# Fitting a minibinder to an aromatic site on a DUF1249 protein

How do you cover a patch of aromatic rings while accommodating the charges and loops around it? That is the problem posed by this site on a DUF1249 domain-containing protein from Gammaproteobacteria, where tyrosine, phenylalanine and tryptophan lie alongside acidic and basic side chains. All structures and binding outcomes here come from computational prediction, not measurement.

Target sequence: MRYTNLSASIPLPEPKTFAGLMEIYETNYINIRRLCGNINLLDEWVISQVQTGLDLHLRIIERAKYTLTLKLTYQFTDGSEQRIDEYPDLLVRVYFDAKQAEVLQVFSSQQPSRVDYRQRLRKKWYDNRFLYKWLKYCLNEGHNFHKVS

Starting binder, 94 residues: MKSLREQLKEFKRKLKNLGGDEFQQTLERAEKLMENGDDDEVLDFYEDVLDYLKEKKGNGGNPEDIILAQLIIFFVIFFFLFFFFDDDDDEEIQ

In silico complex, binder last:
């Protein structure tokens, strides 16, 4: 199903390796740029609407000199609540100088030192591969946040 | 921030507390199709729900029906992206 939307011949990086992770970071940056255009011109909360799909919400969480942190989510309300659930709830940091984007891992401060390097690499690989497929899905649905140029 | 697995579990739990019998039957059907159906069956179901959503949005349909359809669509998307992503392939020893 999602295979049809992802059937474009885009090779996936080598799984669960550092080099593969760096390739995913670089590809996620490219796809975020394709989706957002000039990120510096975006408002803090913008919505992309498409005919056949759900509204995609872009929220800028933090702006810094060399980085930007954002979320890309679908937002839902039940009929009885005005507050919004959002999914997938991922913090994505964009590094402009490195031309990379990664899913930030918020390790509980209770346990950051108990996870070995391989487990952290695996977690980062899974989270960022999810972001890769999420971005591809959003792009294939026709989403974009390009402002008037 | 919760892990993607925890987010999916939380989302499923919230869905089980929503809607009436029709929504719950549809959600159960979606779960069964994603666990047991082939890719064509899941795709057909996804497209049926998407067509329903498109029709309701275009015809000024009941907002609650639109929200419920969106929840089913996203459940299918989230589950599929997560499952495909979290396949834990054992990376066959070469």
């Amino acid at each position: 199903m999602r295979y049809t939307n992802l059937s474009a011949s885009i090779p996936l990086p080598e799984p669960k390796t550092f080099a593969g992770l760096m390739e995913i970071y670089e590809t996620n940056y490219i796809n975020i740029r394709r989706l957002c255009g000039n990120i510096n011109l975006l408002d803090e909360w913008v919505i992309s609407q498409v005919q056949t799909g759900l509204d995609l919400h872009l929220r800028i969480i933090e702006r810094a000199k060399y980085t930007l942190t954002l979320k890309l989510t679908y937002q839902f309300t039940d009929g009885s609540e005005q507050r919004i659930d959002e999914y997938p709830d991922l913090l994505v940091r964009v590094y402009f100088d490195a031309k990379q984007a990664e899913v930030l891992q918020v390790f509980s401060s209770q346990q950051p030192s108990r996870v070995d390097y391989r487990q952290r690499l695996r977690k980062k690989w899974y989270d960022n591969r999810f972001l890769y497929k999420w971005l591809k899905y959003c792009l294939n649905e026709g989403h974009n946040f390009h402002k008037v140029s | 921030m919760k892990s993607l697995r925890e987010q999916l579990k939380e989302f499923k739990r919230k869905l089980k507390n929503l809607g009436g019998d029709e929504f719950q039957q549809t959600l159960e059907r979606a779960e069964k199709l994603m666990e047991n159906g082939d890719d064509d069956e899941v795709l057909d179901f996804y497209e049926d729900v998407l067509d329903y959503l498109k029709e309701k949005k275009g015809n000024g349909g009941n907002p609650e029906d639109i929200i419920l359809a969106q929840l089913i669509i996203f459940f299918v998307i989230f589950f599929f992206l997560f499952f495909f992503f979290d396949d834990d392939d054992d990376e066959e020893i070469q």

Each mutant is made from the best design so far, called the reference, and compared with it. Edits always refer to the binder.

## 1. F84G

The F84G mutant has higher predicted affinity than the starting design. Binder Phe84, in the loop after helix 4, rests against target Tyr3 and Lys133. Glycine gives up that packing and makes a backbone hydrogen bond to Lys133.

The binder repositions: its Leu81 also gains a backbone hydrogen bond to target Lys133, while its Ile67 leaves target Thr77 and Asp78. Removing the ring may let the main chain approach the lysine. This mutant becomes the reference.

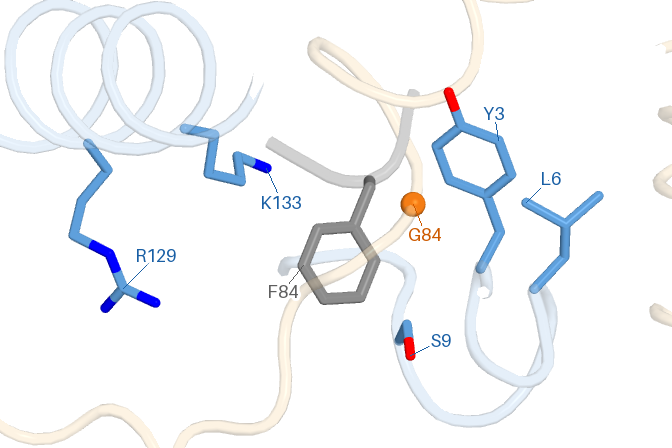
F84G with the old side chain in gray, the new residue in orange, and target residues including Tyr3, Arg129 and Lys133 in blue. These views use one predicted model apiece and draw its polar contacts as dashes; a bond that most other predictions lack is treated as absent in the text.

## 2. E35A and F74T

Between the reference and the mutant carrying E35A and F74T, the better predicted binder is the mutant. Binder position 35, in helix 2, has no lasting target contact either way. On helix 4, Phe74 lies among target Tyr74, Phe76, Tyr87, Pro88 and Trp134, and threonine keeps only the first two.

The pose adjusts, and binder Phe78 takes up the contact with target Pro88. A smaller residue may let the helix settle better among the rings, although neither edit is tested alone. Both are carried forward.

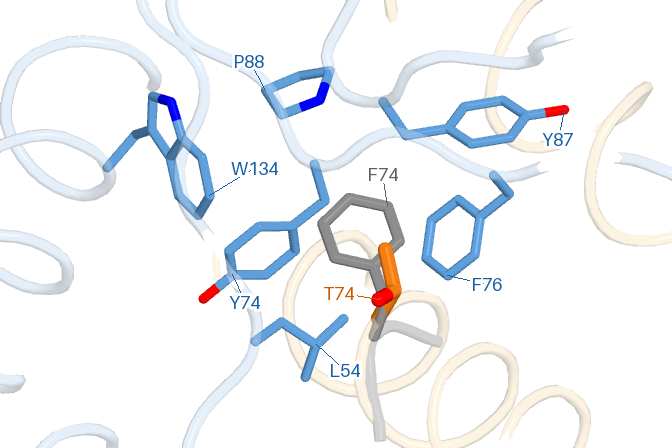
F74T among target Leu54, Tyr74, Phe76, Tyr87, Pro88 and Trp134.

## 3. F75Y and F85P

F75Y with F85P is expected to weaken the complex greatly. Position 75 on binder helix 4 makes no steady target contact with either ring. In helix 5, Phe85 touches target Leu12 and Lys133, whereas proline holds neither, and the binder moves.

Lost packing could matter, as could the new hydroxyl at position 75, but the two effects cannot be separated. The reference stays.

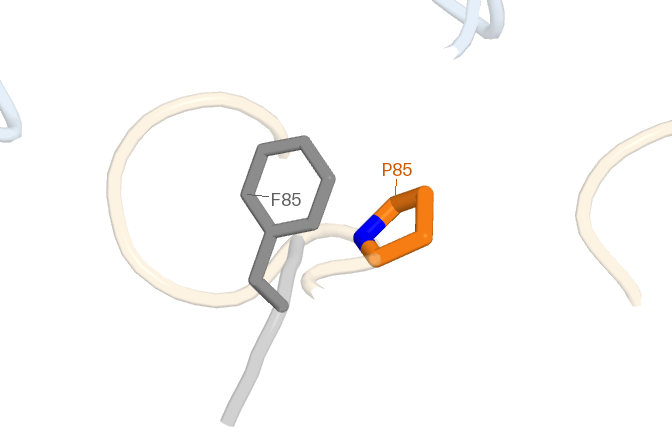
F85P with the old binder overlaid on the new pose and no target residue near enough to draw.

## 4. F11Q, L71I, F82I and D89S

With F11Q, L71I, F82I and D89S, the binder is predicted to be a looser partner. Three edited positions keep their partners: 11 in helix 1 still meets target Tyr87, and 71 and 82 in helix 4 still meet target Phe76 and Phe130. Ser89 in helix 5 grazes target Tyr126, where aspartate had no regular contact.

Binder Phe85 loses target Lys133, but other contacts form, so the interface offers no clear explanation. None of the edits is kept.

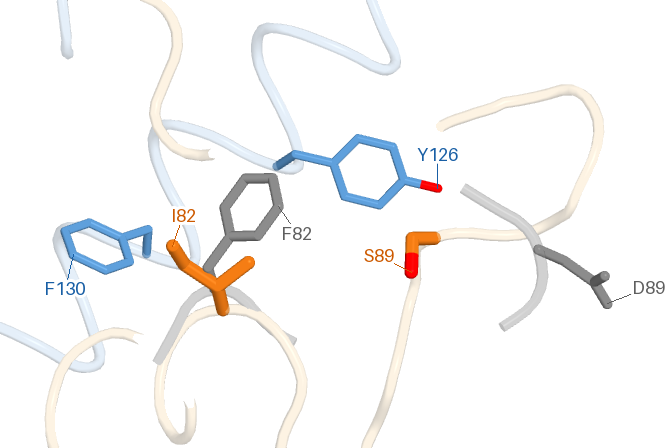
F82I and D89S beside target Tyr126 and Phe130.

## 5. F11G, I77V, F78R and I93Y

With F11G, I77V, F78R and I93Y, predicted binding suffers severely. No reliable complex emerges, so only the old contacts can guide us. Binder Phe11 meets target Tyr87. On helix 4, Ile77 covers target Trp134 and Tyr137, and Phe78 covers target Tyr87, Pro88 and Phe130. Ile93, in the binder's tail, has no steady partner.

Trimming two nonpolar side chains while placing a charge in a hydrophobic patch plausibly undermines the interface. The reference is unchanged.

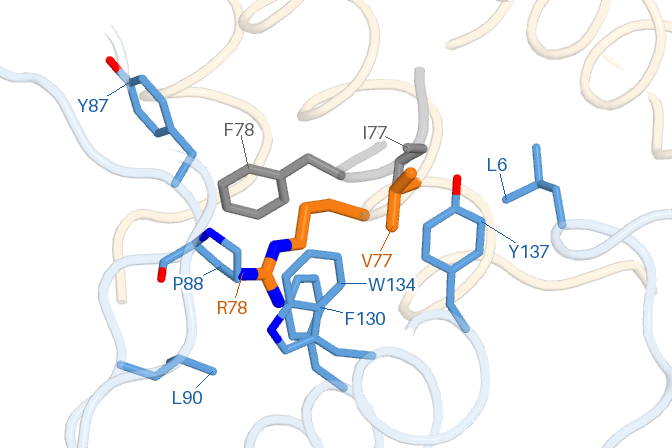
I77V and F78R overlaid on the reference pose, near target Tyr87, Pro88, Phe130, Trp134 and Tyr137.

## 6. R5I and L8A

For the binder carrying R5I and L8A, modelled association is strongly disfavored relative to the reference. Neither helix 1 position engages the target consistently, before or after, yet the pose changes and binder Phe85 loses target Lys133.

Direct contacts do not explain this result. The edits might disturb how helix 1 sits against the rest of the binder. Both are dropped.

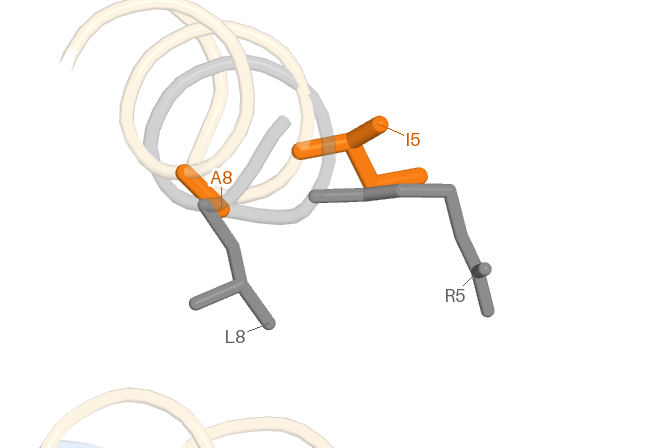
R5I and L8A, with no target residue close enough to show.

## 7. Q25K, L43R, Q70L and D90E

The mutant with Q25K, L43R, Q70L and D90E has far lower computed affinity. Leu43 on binder helix 3 lies against target Leu6 and Ser7, and arginine loses both. In the altered pose, binder Tyr46 also loses its hydrogen bond to target Tyr137.

The other edits look milder. Position 25 in helix 2 stays out of contact, Leu70 in helix 4 keeps target Leu54 and adds Gly53, and Glu90 in helix 5 preserves the salt bridge to target Arg122 while reaching Lys16. L43R is a reasonable suspect, though not isolated here. The reference stands.

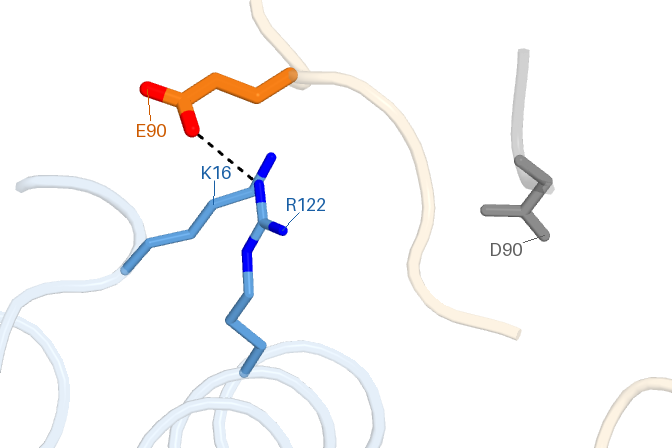
D90E near target Lys16 and Arg122, with the old binder overlaid on the new pose.

## 8. L81F

Of the reference and the L81F mutant, the reference is predicted to bind better. Leu81 on binder helix 4 touches target Phe130, Lys133 and Trp134. Phenylalanine retains these and the backbone hydrogen bond to Lys133, and adds target Leu6, Ser9 and Tyr137.

However, binder Phe78 loses target Pro88, and binder Phe85 loses target Lys133. Among these bulky neighbors, another ring may cause crowding that outweighs its own gains. The mutant is set aside.

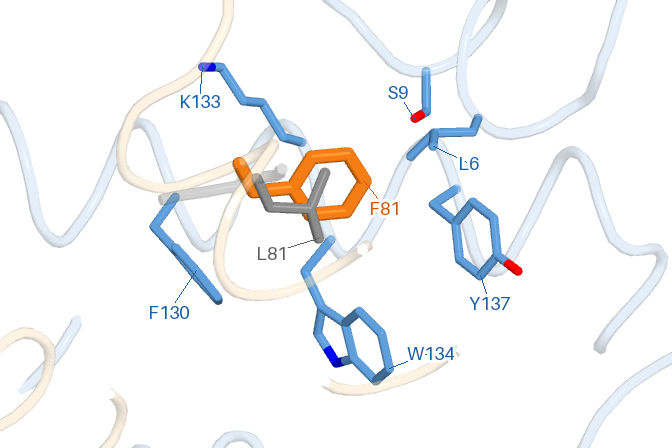
L81F among target Leu6, Ser9, Phe130, Lys133, Trp134 and Tyr137.

## 9. K54Y, L71F, L81I and F85Y

Together, K54Y, L71F, L81I and F85Y are expected to weaken the complex sharply. Tyr54 on binder helix 3 settles against target Gln51 and Thr52, where lysine only brushed Thr52, and binder Phe71 keeps target Phe76.

Binder Ile81 retains its packing but loses the backbone hydrogen bond to target Lys133, while binder Tyr85 trades target Leu12 and Lys133 for Ser7. A poorer hold on that lysine in the shifted pose may contribute. No edit is retained.

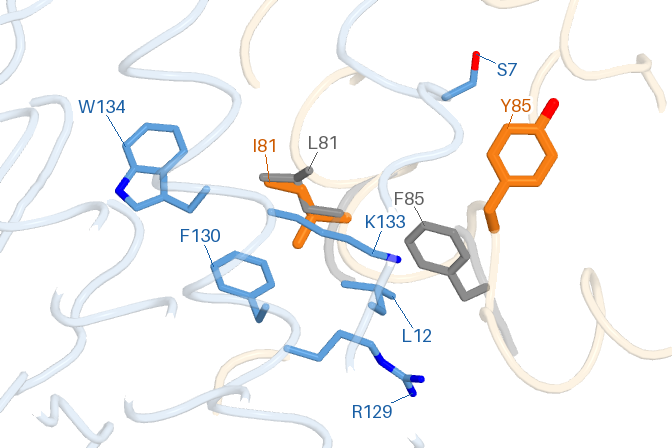
L81I and F85Y with target Ser7, Leu12, Phe130, Lys133 and Trp134.

## 10. Q7M, E47R, L53K and L81M

Introducing Q7M, E47R, L53K and L81M makes the binder a much looser predicted partner, with no dependable placement. In the reference, helix 1 Gln7 hydrogen bonds to the backbone of target Asp89. On helix 3, Glu47 forms a salt bridge with target Arg2, and Leu53 skims target Thr52.

Methionine cannot replace glutamine's amide, and arginine would face a like charge. Either could hurt, as could a more flexible residue 81 against target Phe130 and Trp134. The reference remains.

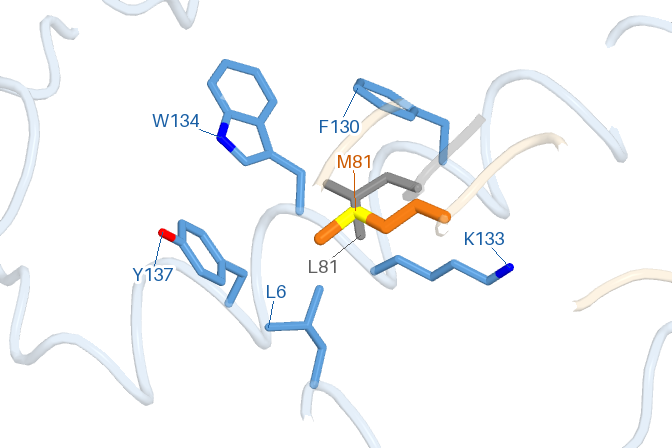
L81M with target Leu6, Phe130, Lys133, Trp134 and Tyr137.

## 11. L43R

With L43R alone, predicted binding suffers. This helix 3 position again loses target Leu6 and Ser7, and the binder shifts. A charged group that prefers water is probably a poor substitute for leucine packed against leucine.

The penalty is smaller than in mutant 7, suggesting that the accompanying edits added to the loss there. Leucine stays.

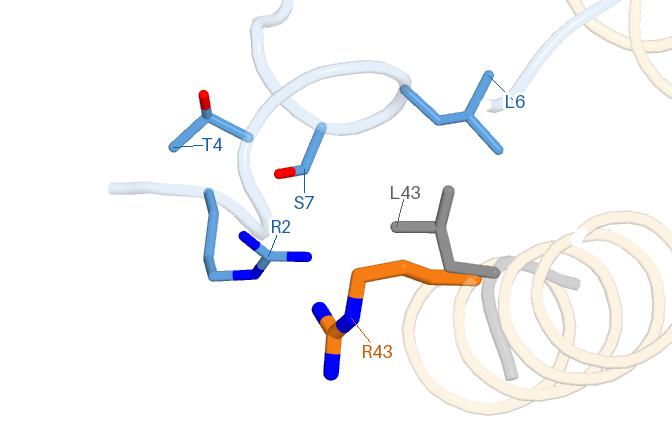
L43R near target Arg2, Thr4, Leu6 and Ser7.

## 12. K54D, F80E, F82R and E91K

For the binder carrying K54D, F80E, F82R and E91K, computed association is heavily disfavored, and its position on the target is uncertain. In the reference, helix 4 residues Phe80 and Phe82 cover target Leu6 and Phe130, respectively. Burying charges there would probably be costly.

The other two edits reverse charges at the rim, where binder Lys54 and Glu91 lightly touch target Thr52 and Arg122. A lysine might repel the latter. All four are discarded.

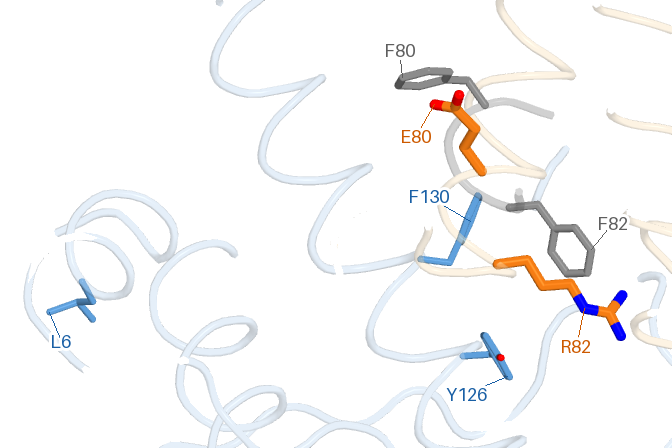
F80E and F82R with target Leu6, Tyr126 and Phe130.

## 13. F78M, L81F, F82I and F85P

The mutant with F78M, L81F, F82I and F85P has higher predicted affinity than the reference. On helix 4, Phe81 again adds target Leu6, Ser9 and Tyr137. Binder Met78 keeps target Tyr87 and Pro88 but releases Phe130, which binder Ile82 still touches. Pro85, starting helix 5, exchanges target Leu12 and Lys133 for target Met1. Binder Asp40 also gains a hydrogen bond to the backbone of target Arg2.

L81F was unfavorable alone, and F82I and F85P each appeared in poorer mutants. Removing three nearby rings may make room for the new one, but the gain belongs to the combination. It becomes the reference.

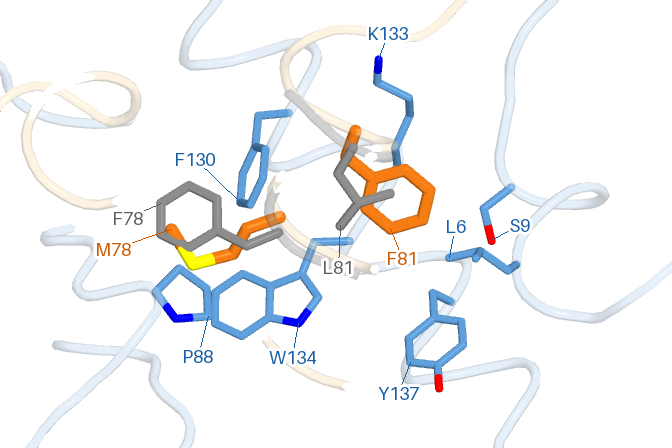
L81F and F78M among target Leu6, Pro88, Phe130, Lys133, Trp134 and Tyr137.

## 14. F11L

Between the reference and the F11L mutant, neither is clearly the better predicted binder. Leucine preserves the helix 1 contact with target Tyr87, suggesting that an aromatic ring is not essential here.

The pose moves, with apparently offsetting changes: binder Met78 gains target Phe130, for example, while binder Leu43 loses target Met1 and Leu6. The reference keeps Phe11.

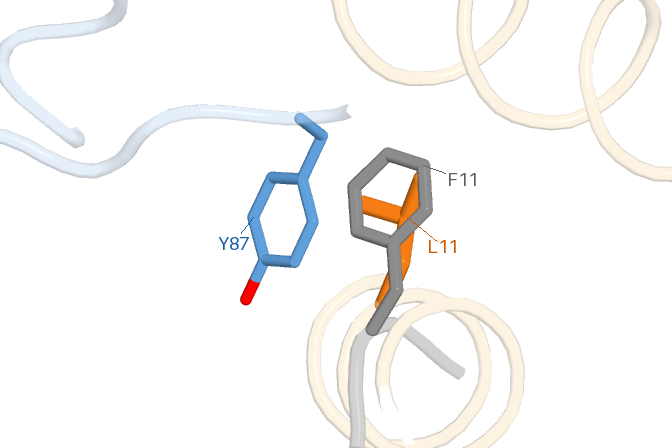
F11L beside target Tyr87.

## 15. M34L

M34L is expected to leave the strength of the complex about unchanged. Neither side chain at this helix 2 position holds a target contact, and both are hydrophobic and similar in size. Elsewhere, binder Met1 gains target Val106 while binder Thr74 loses target Tyr87. The edit is not adopted.

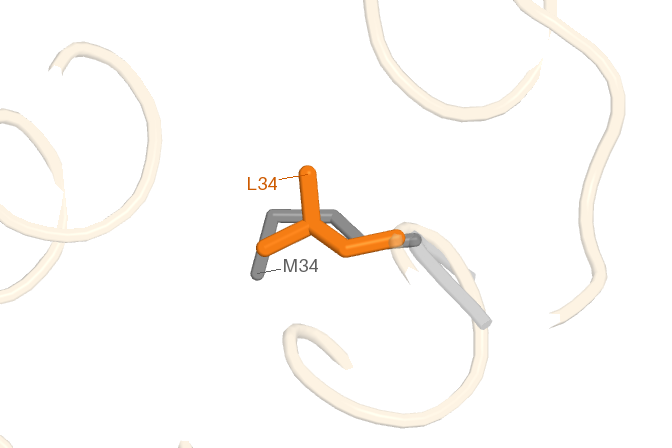
M34L, with no target residue within drawing distance.

## The resulting design and what the target wants

Mutant 13 is the best overall and is predicted to bind far better than the start. It carries E35A, F74T, F78M, L81F, F82I, F84G and F85P.

Final sequence: MKSLREQLKEFKRKLKNLGGDEFQQTLERAEKLMANGDDDEVLDFYEDVLDYLKEKKGNGGNPEDIILAQLIITFVIMFFFIFGPDDDDDEEIQ

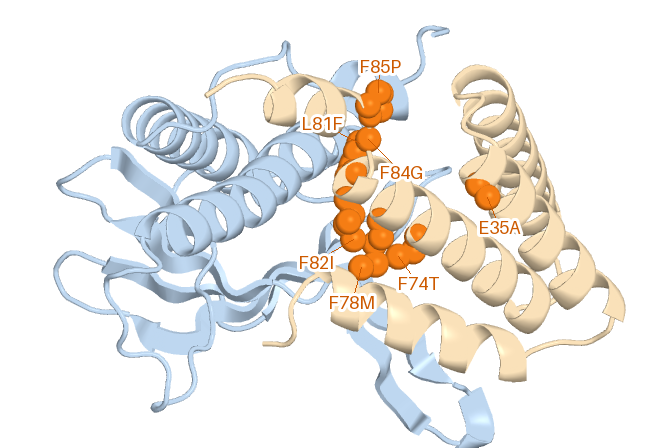
The final complex, with the target in pale blue, the binder in pale orange and side chains that differ from the start as orange spheres.

The predictions favor a largely hydrophobic helix 4 with few large rings facing the target's aromatic patch. Small Thr74 meets target Tyr74, Phe76 and Tyr87. Binder Phe81 spans target Phe130, Trp134 and Tyr137, but is favored only in the company of Met78, Ile82 and Pro85. Glycine is preferred to phenylalanine at binder position 84, and every improved design has a backbone hydrogen bond from position 81 to target Lys133.

Around this core, the favored designs keep nonpolar residues at binder positions 43, 77 and 80 against target Leu6, and either phenylalanine or leucine serves at 11 against target Tyr87. The rim is polar: binder Gln7 bonds to the backbone of target Asp89, binder Lys14 pairs with target Asp85, and acids at 44, 86 and 91 meet target Arg2, Arg129, Lys133 and Arg122.

The predictions argue against arginine at binder position 43 and, less directly, against charges at 78, 80 and 82. They also caution against treating positions without target contacts, such as 5 and 8, as free to change.